Q: The target is a putative snRNP Sm-like protein from the TACK group.

Target sequence: MEHSDMSGQKPLTLLERSVDSIVLVKLRGNRRIRGKLYGFDAHMNLILTDSDEITENDNQEDQDSPPTPIPRGTIIVRGDNVIIIAPSPR

Starting minibinder sequence: SEESEESEEERKKEILELLREVAEKLKNGELSKEELTRLLFKLLRRVAEILEKYGLNRKVIIYLEISPDGVKMEVVVDDPDVRRTYRIVAERQ

A: Every structure and outcome here comes from computational prediction, with nothing measured in an experiment.

Q: The first trial puts Lys33→Leu/Phe41→Gln/Leu64→Ala into the binder. What happens?

A: Predicted affinity is far lower, so the starting design remains the parent, the best design so far. In its second helix, Lys33 forms a salt bridge with target Asp20, and Phe41 nestles against target residues including Phe40, Leu46, Ile47 and Ile76. Leu64, on its first strand, touches target Thr74 and Ile76. The variant cannot be placed reliably. Lost nonpolar packing is a plausible cause, but no single mutation can be blamed.

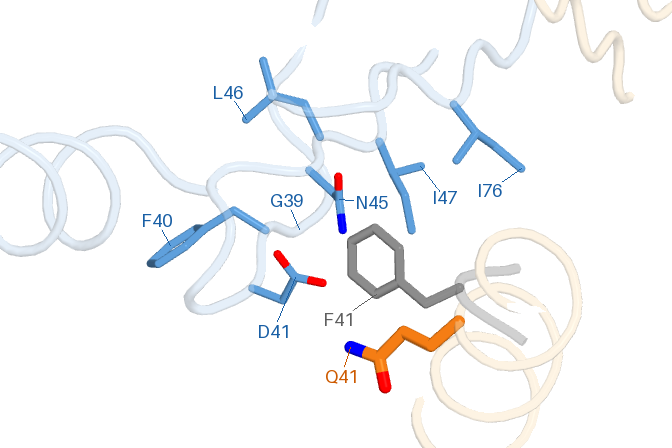
Phe41→Gln near target Phe40, Ile47 and Ile76, with the variant laid onto the parent's pose, the old side chain gray, the new one orange and target residues blue. The close-ups each come from a single predicted structure, whose polar contacts are dashed; the discussion ignores those that don't recur across predictions.

Q: What does Tyr63→Gln do?

A: Predicted affinity is about the same, and the parent is kept. On the binder's first strand, glutamine lies against target Arg72 and Ile75 just as tyrosine does, which suggests that this contact needs no aromatic ring.

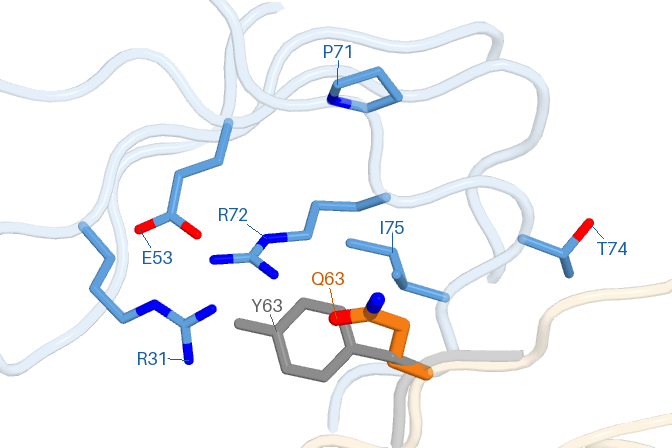
Tyr63→Gln beside target Arg72, Thr74 and Ile75.

Q: How about Phe41→Tyr/Ile62→Leu/Leu64→Ile?

A: The combination is predicted to impair binding severely. All three original side chains touch target Ile76, whereas the variant has no dependable pose. An added hydroxyl and shifted branches look conservative, but together they may spoil a close fit around that residue.

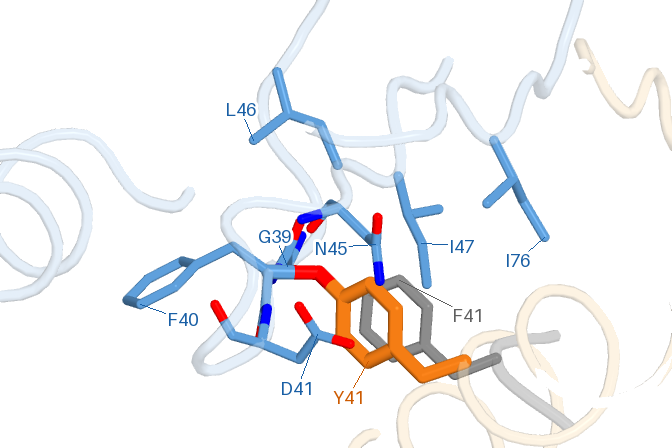
Phe41→Tyr with target Phe40, Asp41, Ile47 and Ile76.

Q: And Leu44→Trp by itself?

A: By the model, this variant is far less likely to bind. Leu44 reaches from the binder's second helix to target Asn45, Ile76 and Arg78. With tryptophan, no convincing complex emerges, perhaps because its broad ring system cannot fit the space that leucine fills.

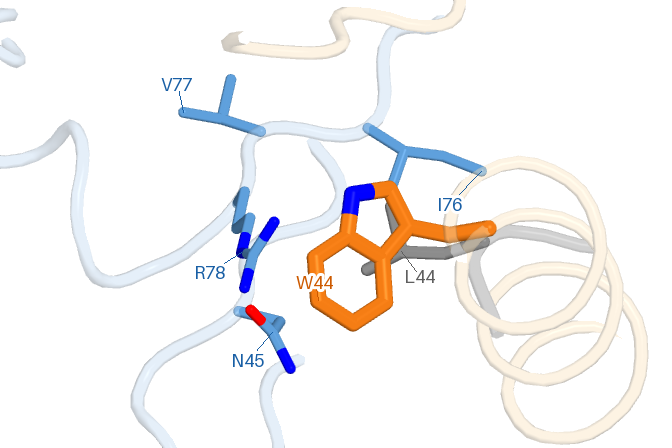
Leu44→Trp next to target Asn45, Ile76 and Arg78.

Q: What follows from Thr37→Phe?

A: Predicted affinity is much lower. Thr37, on the same binder helix, rests against target Ile47. The variant's placement is too uncertain to give new contacts, though a rigid aromatic ring may be hard to accommodate against the target's sheet here.

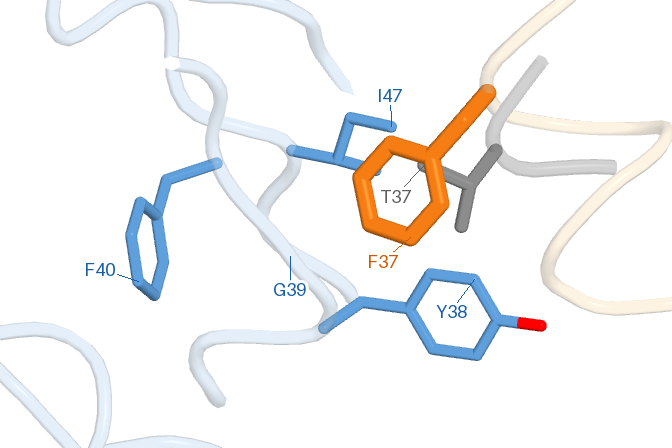
Thr37→Phe near target Tyr38, Gly39 and Ile47.

Q: How does Leu44→Phe fare?

A: It is predicted to impair binding greatly. Leucine's fit against target Asn45, Ile76 and Arg78 gives way to an unreliable pose. Phenylalanine and tryptophan are both hydrophobic, so this site appears to demand a particular size and shape as well.

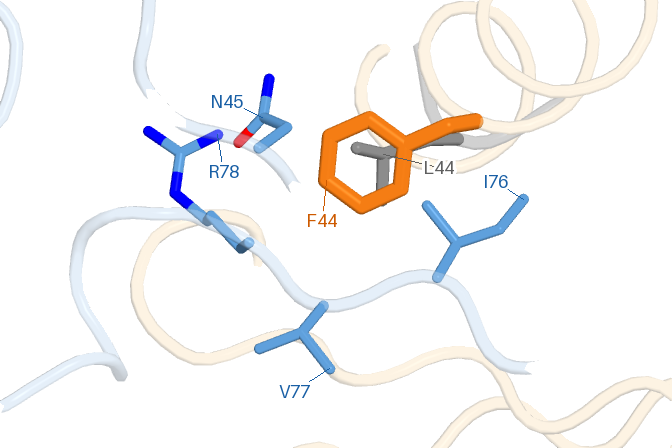
Leu44→Phe alongside target Asn45, Ile76 and Arg78.

Q: What about Ala48→Ser/Lys59→Asn/Pro80→Thr?

A: Predicted affinity is higher, and this variant becomes the parent. On the binder's first strand, Lys59 only grazes target Asn81, while Asn59 settles against it and makes a hydrogen bond involving the backbone with target Asp80. Binder residue 48 just brushes target Arg78 either way, and binder residue 80, in a loop, has no lasting contact.

Elsewhere, binder Val60 gains packing against target Arg78, and binder Arg83 comes near the like-charged target Arg31. Binder Arg58 and Leu64 lose their packing against target Asp80 and Ile76, respectively. The shorter, neutral asparagine may suit this polar patch, but its effect is not isolated.

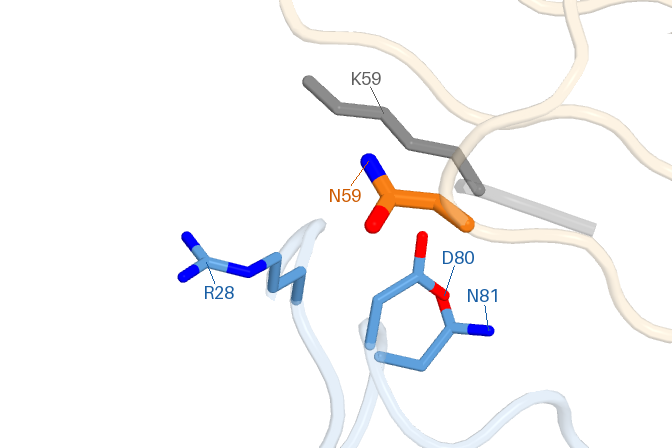
Lys59→Asn with target Arg28, Asp80 and Asn81.

Q: On that parent, what does Lys33→Gln do?

A: It leaves predicted affinity essentially unchanged and is not carried forward. The salt bridge to target Asp20 becomes a hydrogen bond, while the packing against target Tyr38 and the hydrogen bond to its backbone persist. A neutral polar side chain seems an adequate substitute for the charge.

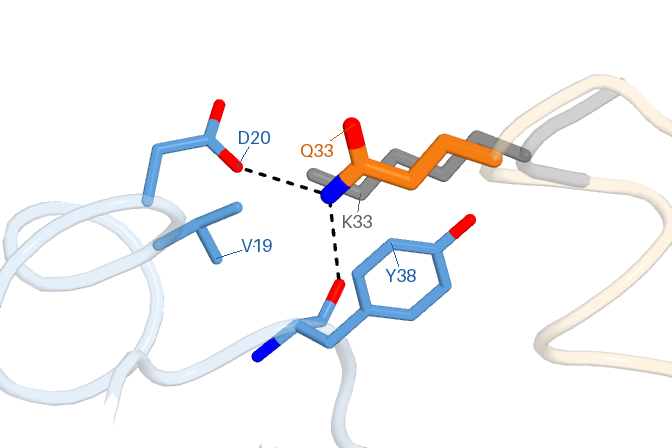
Lys33→Gln beside target Val19, Asp20 and Tyr38.

Q: What is the result of Val60→Asp/Ile61→Arg/Ile62→Val?

A: Binding is far less likely, by the model. In the parent, Val60 and Ile62 pair backbone to backbone with target Arg78 and Ile76, and Ile61 lies against target Arg31. The variant has no trustworthy pose. Adding charges and trimming a nonpolar side chain could disturb this strand pairing, and the new arginine might repel target Arg31.

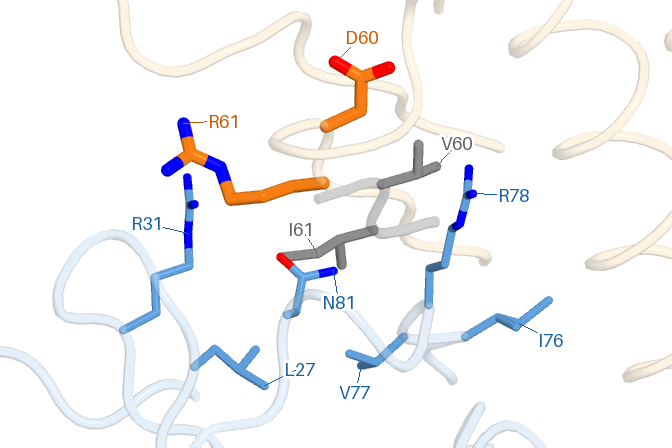
Val60→Asp/Ile61→Arg near target Arg31, Arg78 and Asn81, with the variant laid onto the parent's pose.

Q: And Glu30→Asn?

A: This mutation is predicted to improve binding, and it joins the parent. Neither residue at this binder loop position keeps any contact with the target. Elsewhere, binder Phe41 gains packing against target Gly39, binder Asn57 loses a backbone hydrogen bond to target Arg78, and binder Asp78 loses a salt bridge to target Arg31. These shifts do not clearly explain the gain.

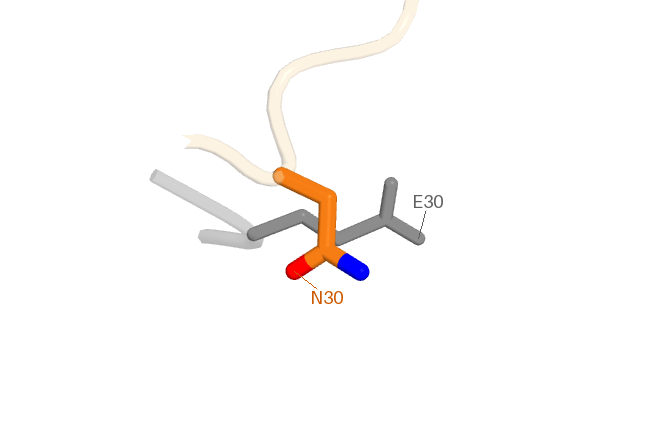
Glu30→Asn, with no target residue near enough to be drawn.

Q: What happens with Ile62→Leu alone?

A: Predicted affinity is lower, so isoleucine stays. Both residues touch target Ile76 and hydrogen bond to it through the backbone, and binder Ile61 even gains contact with target Ile75. The contacts leave the drop unexplained, although isoleucine's branch near the backbone generally suits a strand better.

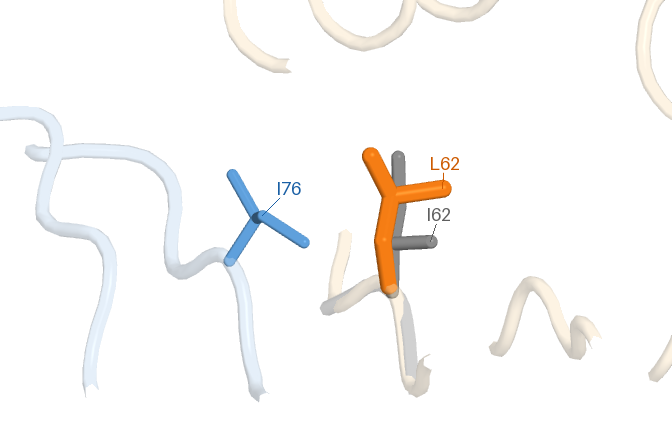
Ile62→Leu against target Ile76.

Q: How does Lys33→Gln/Leu44→Ser/Tyr63→Gln compare with the parent?

A: Its predicted affinity is far lower. Binder Gln33 still touches target Tyr38 but loses lysine's polar bonds, and binder Gln63 keeps target Ile75 but loses target Arg72. Ser44 only skims target Ile76 and Arg78, and the backbone bond between binder Val60 and target Arg78 disappears. Each glutamine is tolerated alone in an earlier parent, so suspicion falls on serine, which is probably too small and polar to replace leucine.

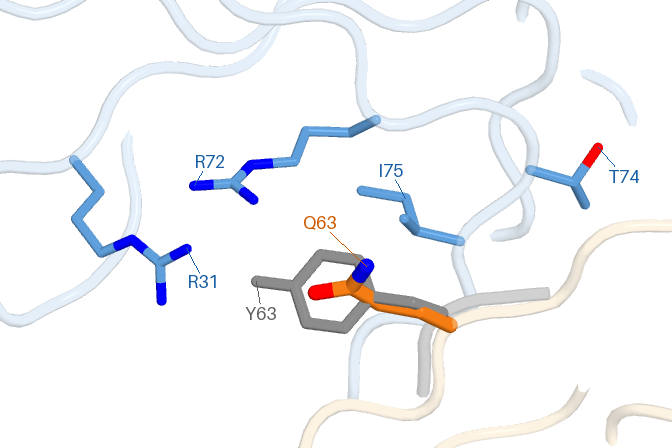
Tyr63→Gln with target Arg31, Arg72 and Ile75.

Q: What about Leu44→Ser/Ile62→Leu/Tyr63→Gln?

A: This set is predicted to impair binding sharply. Binder residues 62 and 63 keep their contacts, but Ser44 loses target Asn45 and scarcely reaches target Ile76 and Arg78. Binder Arg58 and Val60 also lose backbone hydrogen bonds to target Arg78. A gap left by serine is again plausible, though Ile62→Leu carries its own cost.

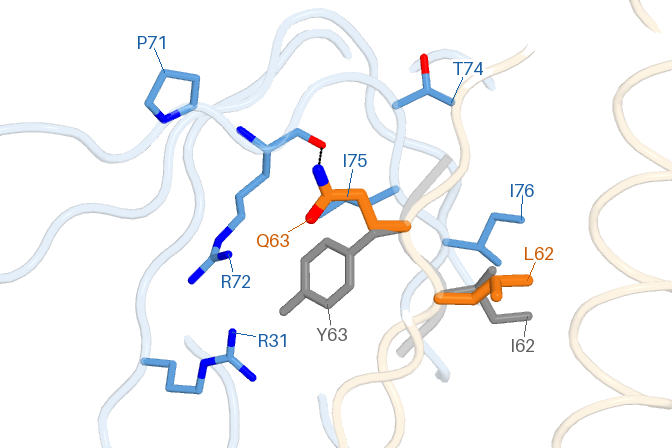
Ile62→Leu/Tyr63→Gln near target Arg72, Ile75 and Ile76.

Q: What does the binder mutation Asp78→Glu do?

A: Predicted affinity holds about level, and the parent stays. On the binder's second strand, aspartate has no stable target contact, while the longer glutamate forms a salt bridge with target Arg31. Meanwhile, binder Val60 loses its backbone bond to target Arg78. The changes may offset each other, or neither may matter much.

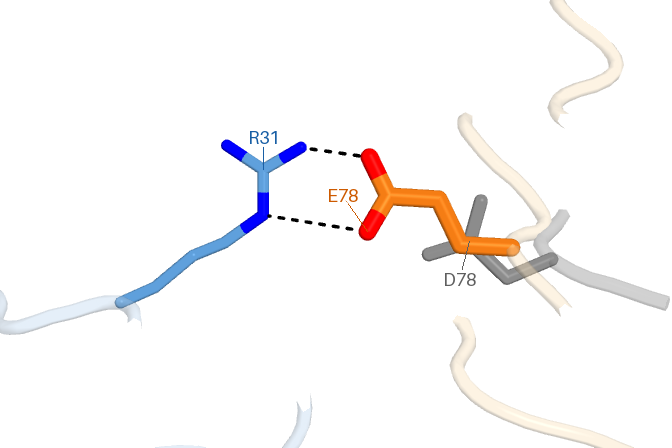
Asp78→Glu beside target Arg31.

Q: And Thr37→Met/Arg58→Gln/Tyr63→Glu?

A: By the model, this variant is about as likely to bind as the parent, and it is not adopted. Met37 keeps threonine's contact with target Ile47 and adds target Tyr38 and Gly39, so a flexible chain may fit where a ring does not. In a binder loop, Gln58 retains the backbone bond to target Arg78 and also leans against it.

Glu63, however, makes only glancing contact with target Arg72 and Ile75. Binder Phe41 loses target Gly39, and binder Val60 loses its backbone bond to target Arg78. Gains and losses may cancel.

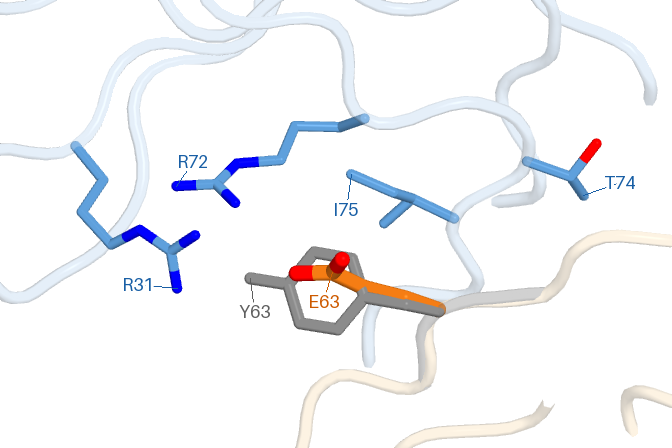
Tyr63→Glu among target Arg31, Arg72, Thr74 and Ile75.

Q: What comes of Ile62→Gln?

A: Much lower affinity is predicted. Glutamine hardly meets target Ile76, giving up both isoleucine's packing and its backbone bond. Binder Asn57 and Val60 lose hydrogen bonds to target Arg78, and binder Asn59 leaves target Asn81, although binder Leu64 regains target Ile76. A polar amide at this nonpolar site probably unsettles the strand pairing.

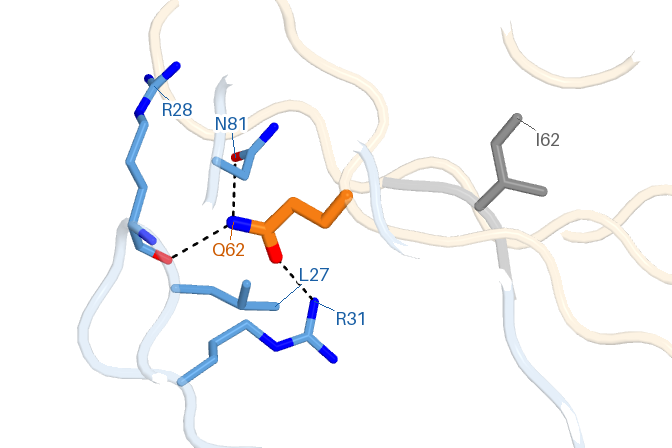
Ile62→Gln with target Leu27, Arg28, Arg31 and Asn81, the parent laid onto the new pose.

Q: How does Phe41→Leu fare?

A: There is little change in predicted affinity, and phenylalanine is retained. Leucine still touches target Phe40, Asp41, Asn45 and Ile47, but no longer target Gly39, Leu46 or Ile76. Binder Val60 also loses its packing against target Arg78. A smaller hydrophobic side chain apparently covers enough of the patch.

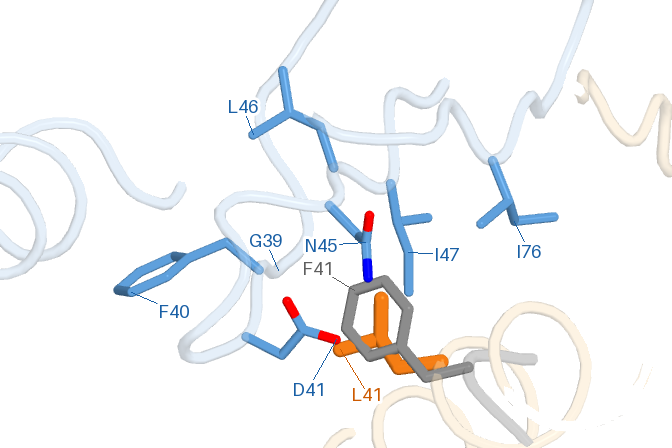
Phe41→Leu against target Phe40, Asp41, Asn45 and Ile47.

Q: What happens with Leu44→Phe/Asn57→Asp/Tyr63→Val?

A: The model makes binding far less likely. In the parent, Leu44 and Asn57 both engage target Arg78, and Tyr63 rests on target Arg72 and Ile75. The variant yields no credible arrangement. Leu44→Phe does similar damage alone in the starting design and could account for this, leaving the other mutations unjudged.

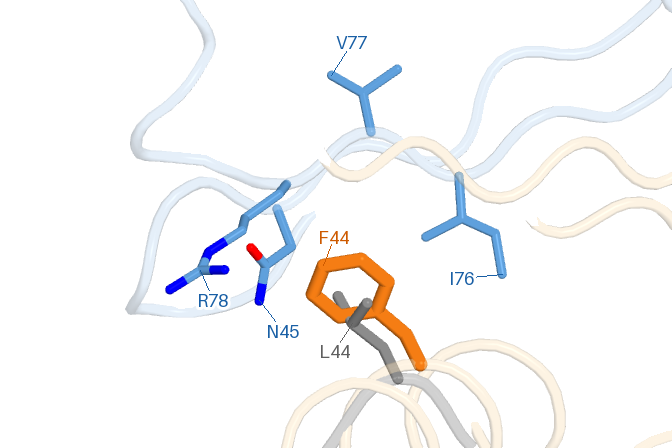
Leu44→Phe near target Asn45, Ile76, Val77 and Arg78.

Q: And Leu40→Tyr/Val60→Gln/Leu64→His?

A: These mutations are predicted to impair binding heavily. On the binder's second helix, Tyr40 keeps leucine's contacts with target Ile47 and Ile76 and adds target Thr74. Gln60 hydrogen bonds to target Arg78 but lacks valine's packing and backbone pairing there. His64 loses the backbone bond to target Thr74 and only brushes that strand, while binder Asn59 slips off target Asn81. Weaker strand pairing is a likely cause, though the mutations cannot be separated.

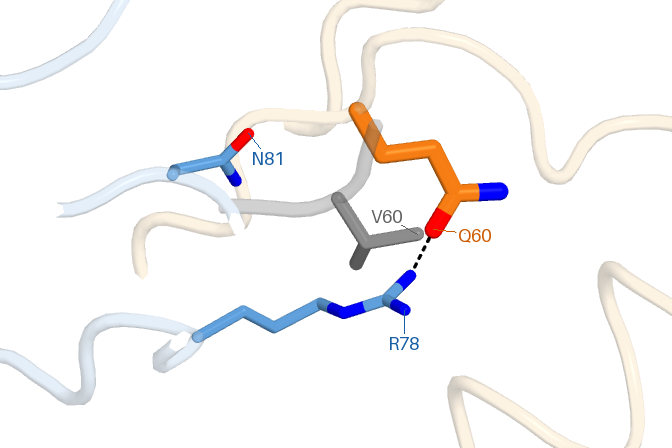
Val60→Gln beside target Arg78 and Asn81, with the parent laid onto the new pose.

Q: Which design is best overall?

A: It is the one carrying Glu30→Asn/Ala48→Ser/Lys59→Asn/Pro80→Thr. Its predicted affinity is far higher than the starting design's, and its interface is modelled with confidence.

Final sequence: SEESEESEEERKKEILELLREVAEKLKNGNLSKEELTRLLFKLLRRVSEILEKYGLNRNVIIYLEISPDGVKMEVVVDDTDVRRTYRIVAERQ

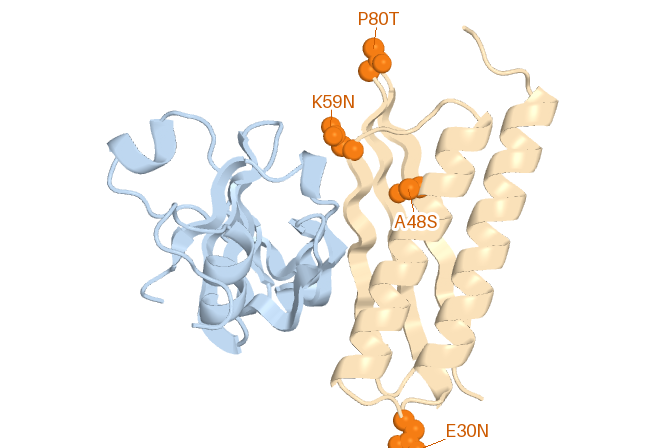
The whole final complex, with the target pale blue, the binder pale orange and side chains that differ from the start as orange spheres.

Q: What does this target want from a binder?

A: The predictions favor a strand paired with the target's own, beside a helix that covers the nonpolar surface around target Ile47 and Ile76. Binder Val60, Ile62 and Leu64 bond backbone to backbone with target Arg78, Ile76 and Thr74, and nonpolar side chains appear to suit all three. The evidence is clearest at binder position 62, where isoleucine is favored over leucine and strongly over glutamine.

On the binder's helix, Leu36, Thr37, Leu40, Phe41 and Leu44 supply the packing. Position 44 favors leucine, position 41 accepts phenylalanine or leucine, and position 37 takes threonine or, in the one combination tried, methionine.

Around this core, the favored design is polar. Binder Ser48 and Asn57 hydrogen bond to target Arg78, and binder Asn59 meets target Arg28 and Asn81. Binder positions 33 and 63 each tolerate glutamine, and an added salt bridge to target Arg31 brings no net predicted gain. Asparagine is favored at binder position 30, for reasons the contacts do not reveal.

The predictions argue against aromatic rings at binder positions 37 and 44, probably against serine at 44, and against polar or charged replacements at the strand positions that pair with the target.